The target is a branched-chain amino acid ABC transporter permease from Bacillota, or possibly one domain of it. Its binding site runs along two helical stretches and the loop between them, mixing hydrophobic side chains with polar and charged ones.

Target sequence: MYVTGDTIIRFATVLGALGTLGALLYRSFHWMEQQKAQQAEIENIKKEQCVICYGLLATLDGLKQLGANGNVSDAYQRLEKHLNQSAHE

The starting design is an 88-residue minibinder: SNLAIAILTTIIKLMVAKIAEMLADVIAAIKEGKSPEEVNRKANDYSALIYALVSVIEEQARALAEADRELRRQQEEAEEGGGGHHHN

Computed backbone of the complex, before any changes:
């Protein structure tokens, strides 16, 4: 049982064209999703950074109240300076 | 670049985990009545790691600021490239 070569070639051409169009649409939607994801990730990381910094300030203050000495005050000032710079961006 | 942000984020998460361990060590030393010199040594190690973490966070903040500016620039170019068809 034979299928004509023209039928096979025509079928392959249609599949190729649909695949090409599908790939172009997929890349366009993927690019758009990457833009949204990047913006959301940037915002989340900024929030995470702020939470981390404030938490560390609280731990440094807590260690100072518990009688720990050393470079705790210097670390506190360094971290507080970063938070002030981030707030003024 | 996004790769730099991902690397810095991973480093920060690993450093935060280590910082949490070191904080627990300082608190445990205080609770166990360890010598003031031992407690201060642990507190200095904790403070030093925080100093290093702030430097990494500042690098991440710079990378985030660059990524944010680049994303806004790309969005503006996409809006211009998309054409200005208006219905009056």
């Amino acid at each position: 049982m034979y299928v004509t070569g023209d039928t096979i070639i025509r079928f392959a051409t249609v599949l190729g064209a649909l695949g090409t169009l599908g790939a172009l649409l997929y890349r366009s939607f993927h690019w758009m999703e990457q833009q949204k994801a990047q913006q959301a990730e940037i915002e989340n990381i900024k929030k995470e950074q702020c939470v981390i910094c404030y938490g560390l300030l609280a731990t440094l203050d807590g260690l100072k109240q518990l009688g720990a000495n050393g470079n705790v005050s210097d670390a506190y000032q360094r971290l507080e300076k970063h938070l002030n710079q981030s707030a003024h961006e | 670049s996004n790769l730099a942000i991902a690397i810095l984020t991973t480093i920060i998460k690993l450093m935060v985990a280590k910082i949490a361990e070191m904080l627990a060590d300082v608190i445990a030393a205080i609770k166990e009545g360890k010598s003031p010199e031992e407690v201060n040594r642990k507190a200095n190690d904790y403070s030093a790691l925080i100093y290093a973490l702030v430097s990494v966070i500042e690098e991440q903040a710079r990378a985030l600021a660059e990524a944010d500016r680049e994303l806004r620039r790309q969005q503006e170019e996409a809006e211009e490239g998309g054409g200005g068809h208006h219905h009056n």

The binder meets the site with two helices, the second supplying most of the contacts. All structures and outcomes here come from prediction, and none has been measured. Each candidate is made from, and compared with, the best design so far, called the template.

The first candidate is S55N+Q60I, in the binder's second helix, where S55 hydrogen-bonds to target R78 and Q60 to target Q49. It comes out behind in the prediction and cannot be placed reliably on the target. Isoleucine cannot reproduce the glutamine's side-chain hydrogen bond, a plausible cost, but either swap could be responsible.

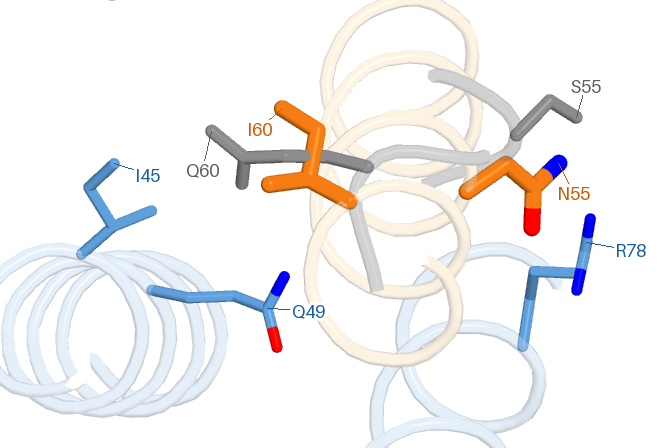
S55N+Q60I laid onto the template's pose, with old side chains in gray, new ones in orange, and target I45, Q49 and R78 in blue. Only one of the repeated predictions is pictured each time, with dashes for its possible hydrogen bonds; only those that persist from model to model count as bonds in the text.

L71T replaces a leucine that rests against target Q35 and Q39, late in the second helix. Predicted affinity is about the same, and the template stays. Threonine only grazes Q39, suggesting that the leucine's fuller contact contributes little.

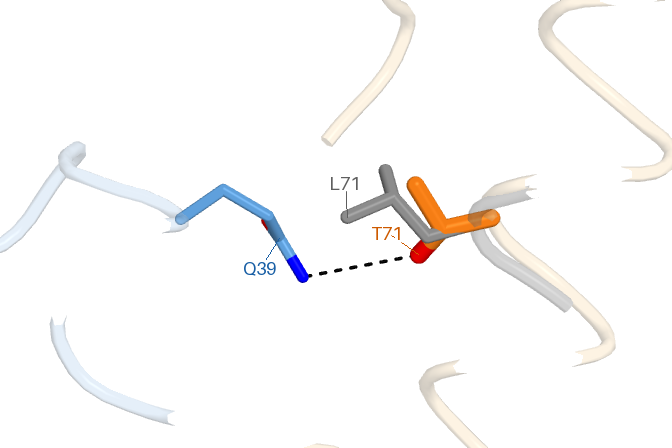
L71T beside target Q39, with the old binder laid onto the new pose.

A43L enlarges a second-helix alanine that lightly brushes target A68, N69 and V72. The swap is predicted to impair binding. No dependable pose emerges, but the space beside the target's loop may be too tight for leucine.

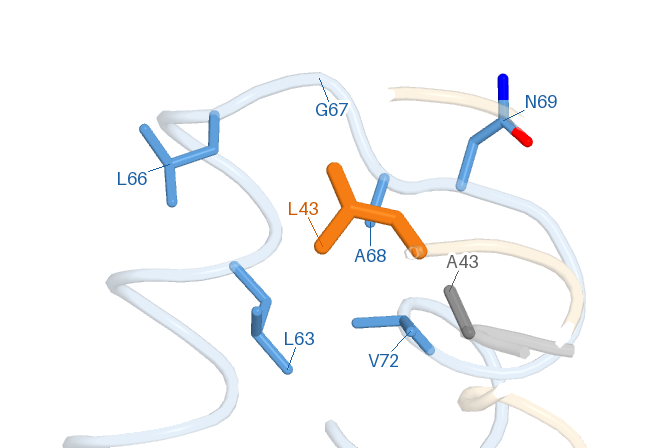
A43L among target L63, L66, G67, A68, N69 and V72.

A67I enlarges another alanine on that helix, this one just within reach of target I42. The candidate comes out level in the prediction and is not kept. Isoleucine settles against I42 while binder I57 loses its backbone hydrogen bond to target Q49, so gain and loss may cancel.

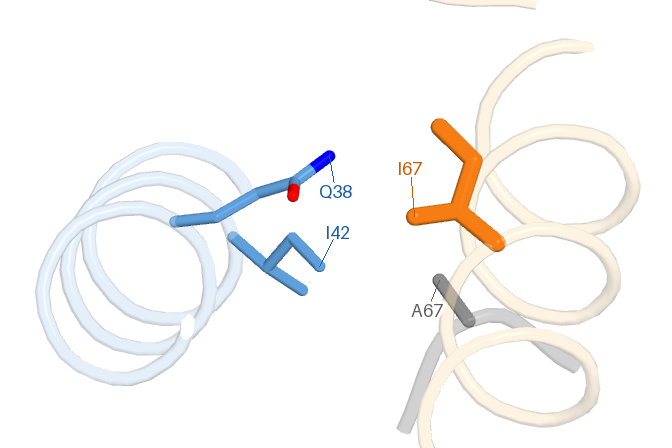
A67I with target Q38 and I42.

In S47M+L71H, the outgoing serine contacts target N71 and hydrogen-bonds to the backbone of V72, while the leucine lies against target Q35 and Q39. Predicted affinity falls. The new contacts are uncertain; methionine may crowd a close approach between the chains, though the histidine's effect cannot be separated.

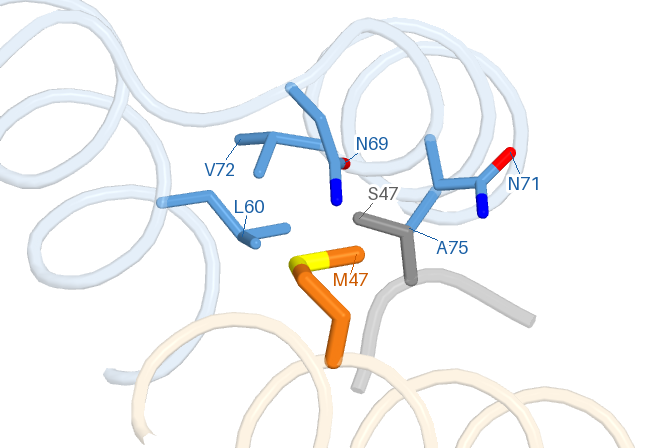
S47M with target L60, N69, N71, V72 and A75.

V26W+E58Q alters both helices. Binder V26, in the first, touches target L63, and E58, in the second, forms a salt bridge with target R78 and leans on H82. The modelled interface deteriorates, leaving no trustworthy placement. The tryptophan's bulk, the lost negative charge or both could be the cause.

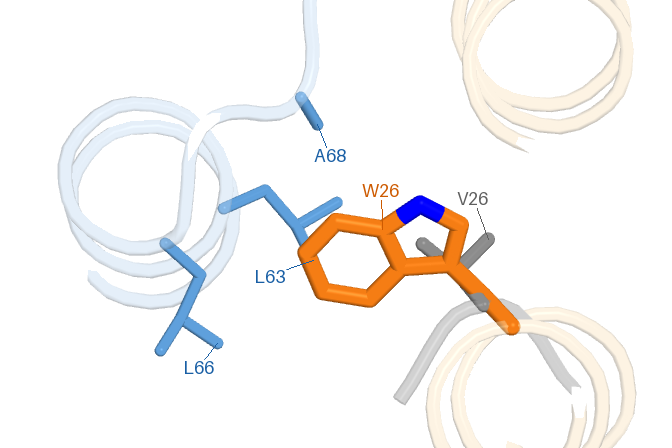
V26W laid onto the template's pose, near target L63, L66 and A68.

A61T changes a second-helix alanine in marginal contact with target Q49. The swap is predicted to boost binding, and this candidate becomes the template. Threonine hydrogen-bonds to Q49, already a partner of binder Q60. Its short hydroxyl-bearing side chain probably helps by satisfying more of that amide's bonding capacity while adding little bulk.

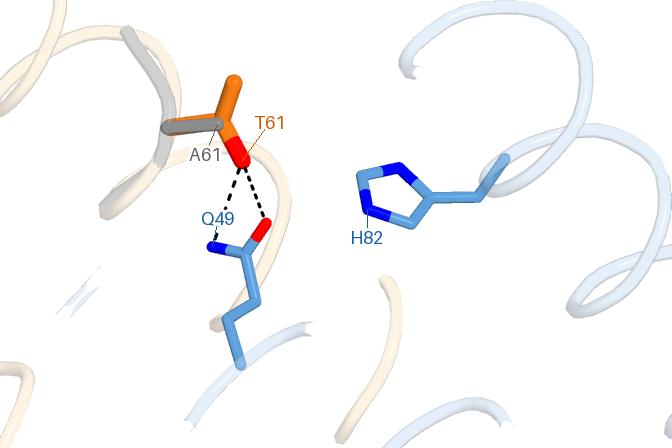
A61T with target Q49 and H82.

V54D puts an acid midway along the second helix, where valine sits against target R78 and L79. Predicted binding hardly moves, so valine stays. Aspartate contacts R78 and hydrogen-bonds to target H82, while binder Y51 gains a hydrogen bond to target D74. However, binder S55 and E58 lose their polar links to R78, and binder I57 leaves target C53. The network seems to rearrange without net benefit.

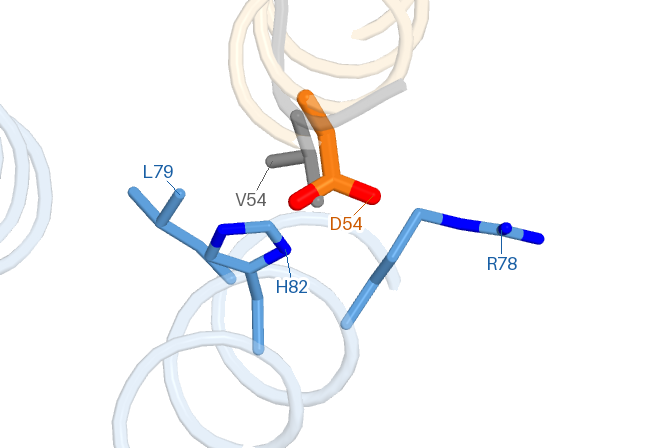
V54D with target R78, L79 and H82.

Q60F replaces the glutamine that lies along target I45 and hydrogen-bonds to Q49. Predicted affinity falls sharply, and the binder has no well-defined position. Phenylalanine, like the isoleucine tried earlier, lacks a polar group for Q49. This single swap suggests that hydrophobic bulk cannot substitute for the amide here.

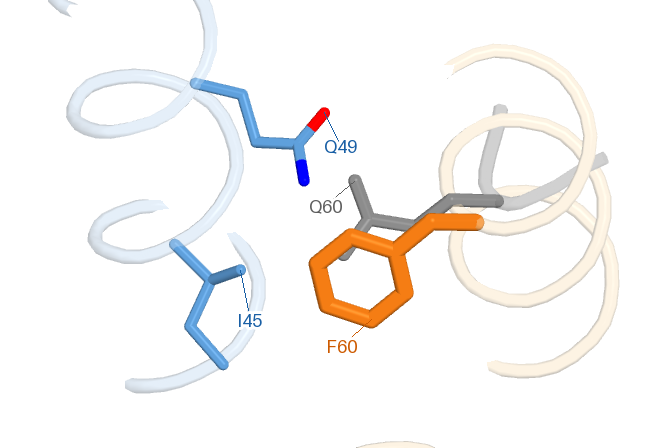
Q60F with target I45 and Q49.

N40Q+L64F changes widely separated parts of the second helix. Binder N40 touches target N69 and hydrogen-bonds to its backbone, while L64 nestles against target I42 and I45. The pair is predicted to diminish binding. Without a reliable pose the cause is unresolved, although either the longer amide or the aromatic ring might fit poorly.

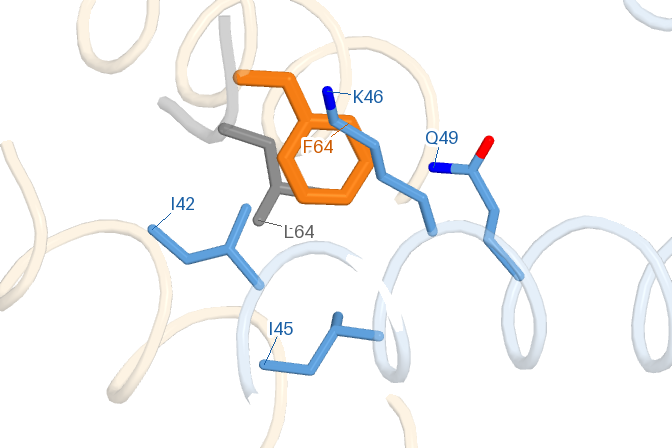
L64F with target I42, I45, K46 and Q49.

N44Q+I50V lengthens an asparagine that hydrogen-bonds to the backbone of target N71 and shortens an isoleucine touching target L60, both on the second helix. The prediction is essentially a tie, and neither swap is retained. Glutamine bonds to target N71 and the backbone of N69, while valine meets target L56 and A75. Binder N40 loses its hold on N69 and binder V26 leaves target L63, so contacts appear merely redistributed.

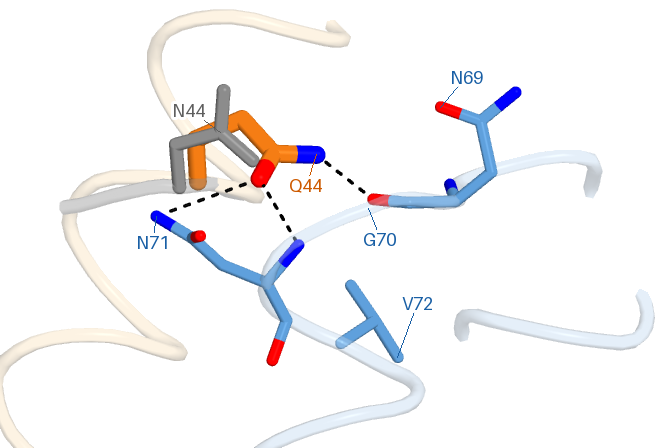
N44Q with target N69, G70, N71 and V72.

E58W+L71S exchanges the glutamate paired with target R78 and the leucine beside target Q35 and Q39. This candidate comes out behind in the prediction, with its docking uncertain. Both candidates that replace E58 thus fare worse, hinting that the acid is useful. Each carries another swap, however, and V54D loses the same salt bridge without an overall penalty.

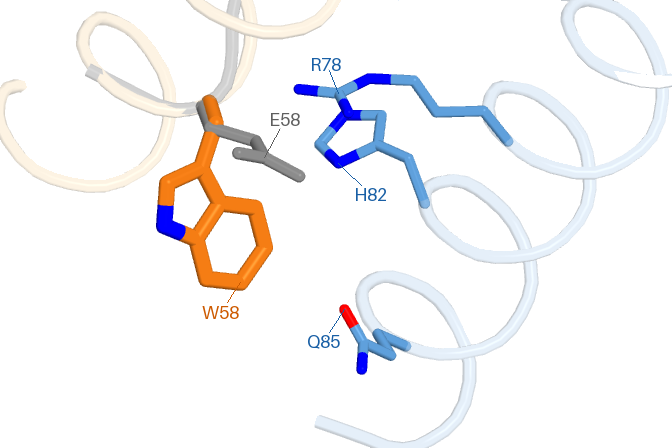
E58W with target R78, H82 and Q85.

V54F+T61Q replaces the valine against target R78 and L79 and the threonine bonded to target Q49. The modelled interface deteriorates severely, and no new contacts can be assigned with confidence. Both replacements are larger and might push the helices apart, but their separate effects are unknown.

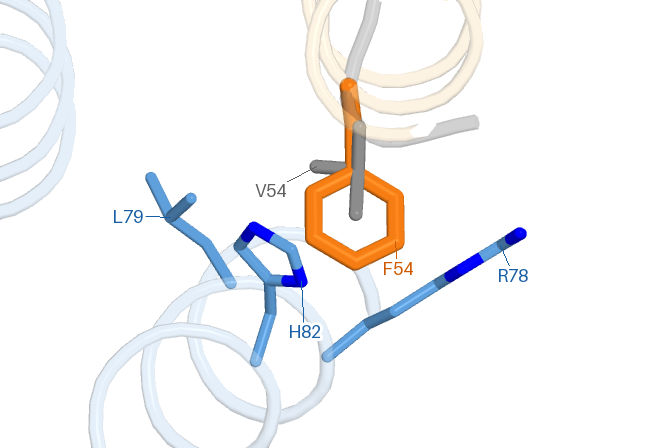
V54F with target R78, L79 and H82.

S47G+D68E removes the serine side chain that contacts target N71 and bonds to the backbone of V72, and lengthens a second-helix aspartate that only skims target I42 and K46. Predicted affinity rises substantially, and both swaps enter the template. Glutamate forms a salt bridge with K46, despite approaching the like charge of target E43. Glycine itself makes little contact, but nearby binder N44 gains a backbone hydrogen bond to target N71, binder A48 meets that same residue, and binder Y46 presses against target T59. The first helix meanwhile gives up contacts with target L63 and L66. Closer seating around glycine and the acid's longer reach are both plausible contributors.

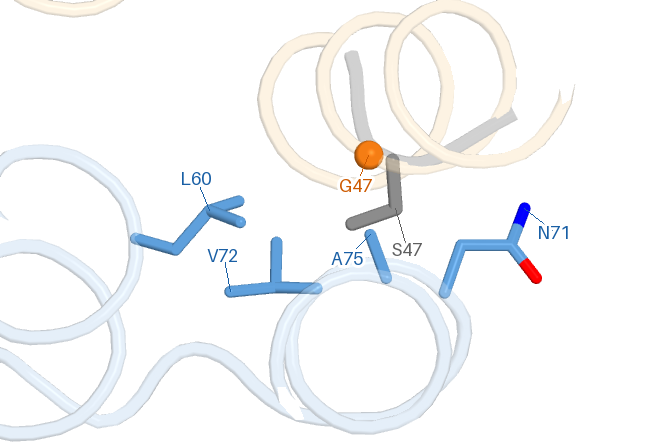
S47G with target L60, N71, V72 and A75.

I57F introduces a ring where a second-helix isoleucine touches target Q49, C53 and H82. The modelled interface improves, and the swap is carried forward. Phenylalanine keeps those partners, adds target I52 and L79, and makes a backbone hydrogen bond to Q49, although binder E58 slips off H82. The ring probably fills the space between the target's helices more completely.

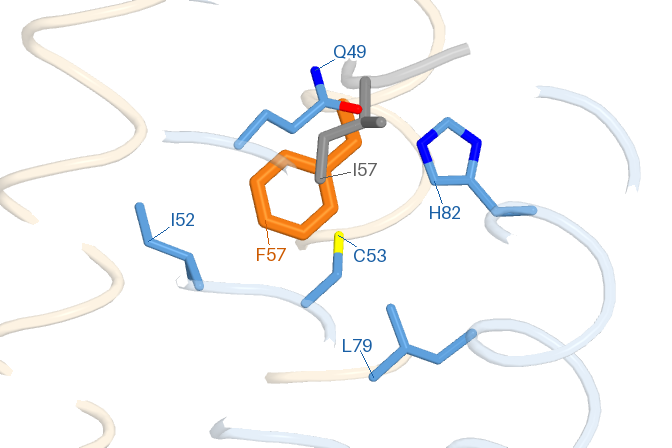
I57F with target Q49, I52, C53, L79 and H82.

I19L reshapes a first-helix side chain that scarcely reaches target L56. Predicted affinity holds steady, and the template is unchanged. Both the new leucine and binder F57 now lie against L56; the contacts do not explain why this brings no gain.

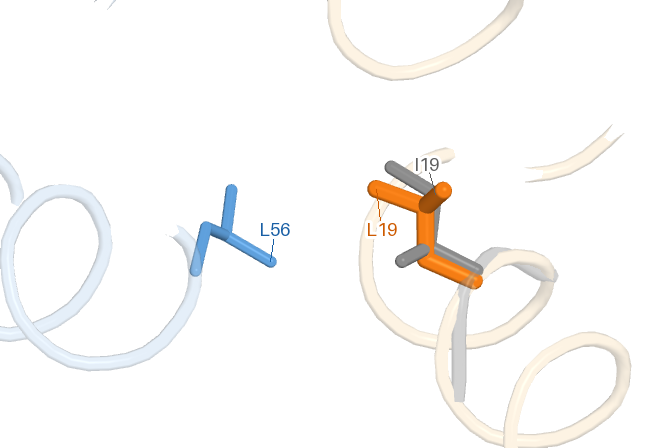
I19L with target L56.

G47N adds a side chain where the binder's glycine lies in faint contact with target L60, N71, V72 and A75. The candidate comes out far behind in the prediction. Asparagine touches the last three and hydrogen-bonds to the N71 backbone, and first-helix contacts with target L63 return. Yet binder N44 loses its own backbone's bond to N71, binder Y46 its packing against target T59, and binder I50 its contact with target L56. The side chain seems to act as a wedge, which would also fit the earlier methionine result.

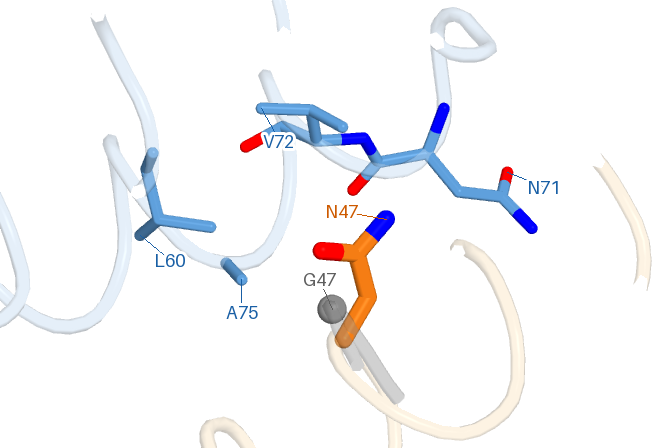
G47N with target L60, N71, V72 and A75.

H85T lies in the loop at the binder's C-terminal end, where histidine has no lasting contact with the target. Predicted binding is much the same, and the swap is set aside. Threonine finds no stable partner either, as expected outside the interface.

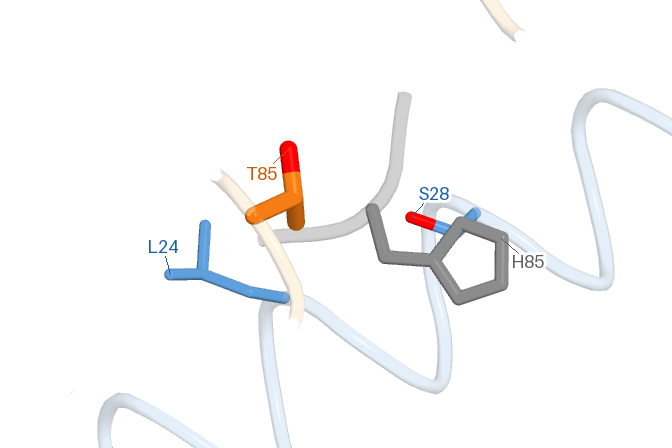
H85T with target L24 and S28, the old binder laid onto the new pose.

The best design overall carries S47G+I57F+A61T+D68E. It comes out far ahead of the start in the prediction, and its interface is modelled with confidence.

Final sequence: SNLAIAILTTIIKLMVAKIAEMLADVIAAIKEGKSPEEVNRKANDYGALIYALVSVFEEQTRALAEAERELRRQQEEAEEGGGGHHHN

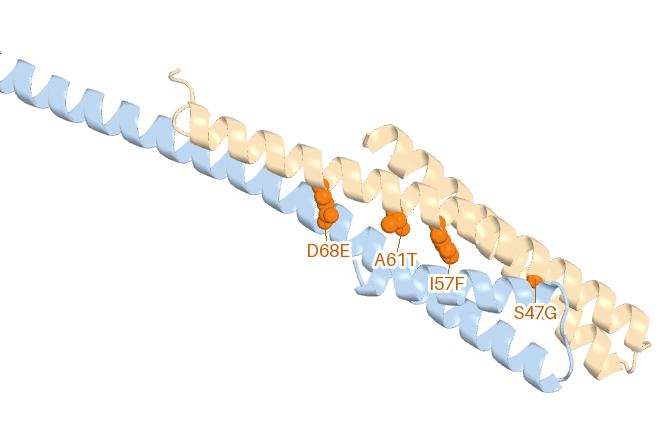
The whole final complex, with the target in pale blue, the binder in pale orange and side chains that differ from the start as orange spheres.

For this target, the predictions favor a binder whose second helix lies close along the site. The clearest preferences surround target Q49: an aromatic ring at binder position 57 to span the target's helices, with glutamine at 60 and threonine at 61 to supply hydrogen bonds. They also favor glycine at binder position 47, opposite target N71 and V72, together with glutamate at 68, reaching target K46, although the gain from these two is seen only jointly.

In the model, binder Y46, I50 and L64 cover hydrophobic target side chains, while binder Y51, V54, S55 and E58 gather around target R78. Their individual importance is less certain, and position 54 tolerates aspartate. The swaps most clearly disfavored are leucine at binder position 43, asparagine at 47 and phenylalanine at 60; replacing E58 or enlarging positions 54 and 61 is suspect only from paired swaps. Extra hydrophobic contact at binder positions 19 and 67 brings no predicted benefit, and even a new hydrogen bond appears unhelpful when its side chain keeps neighbouring residues from meeting the target.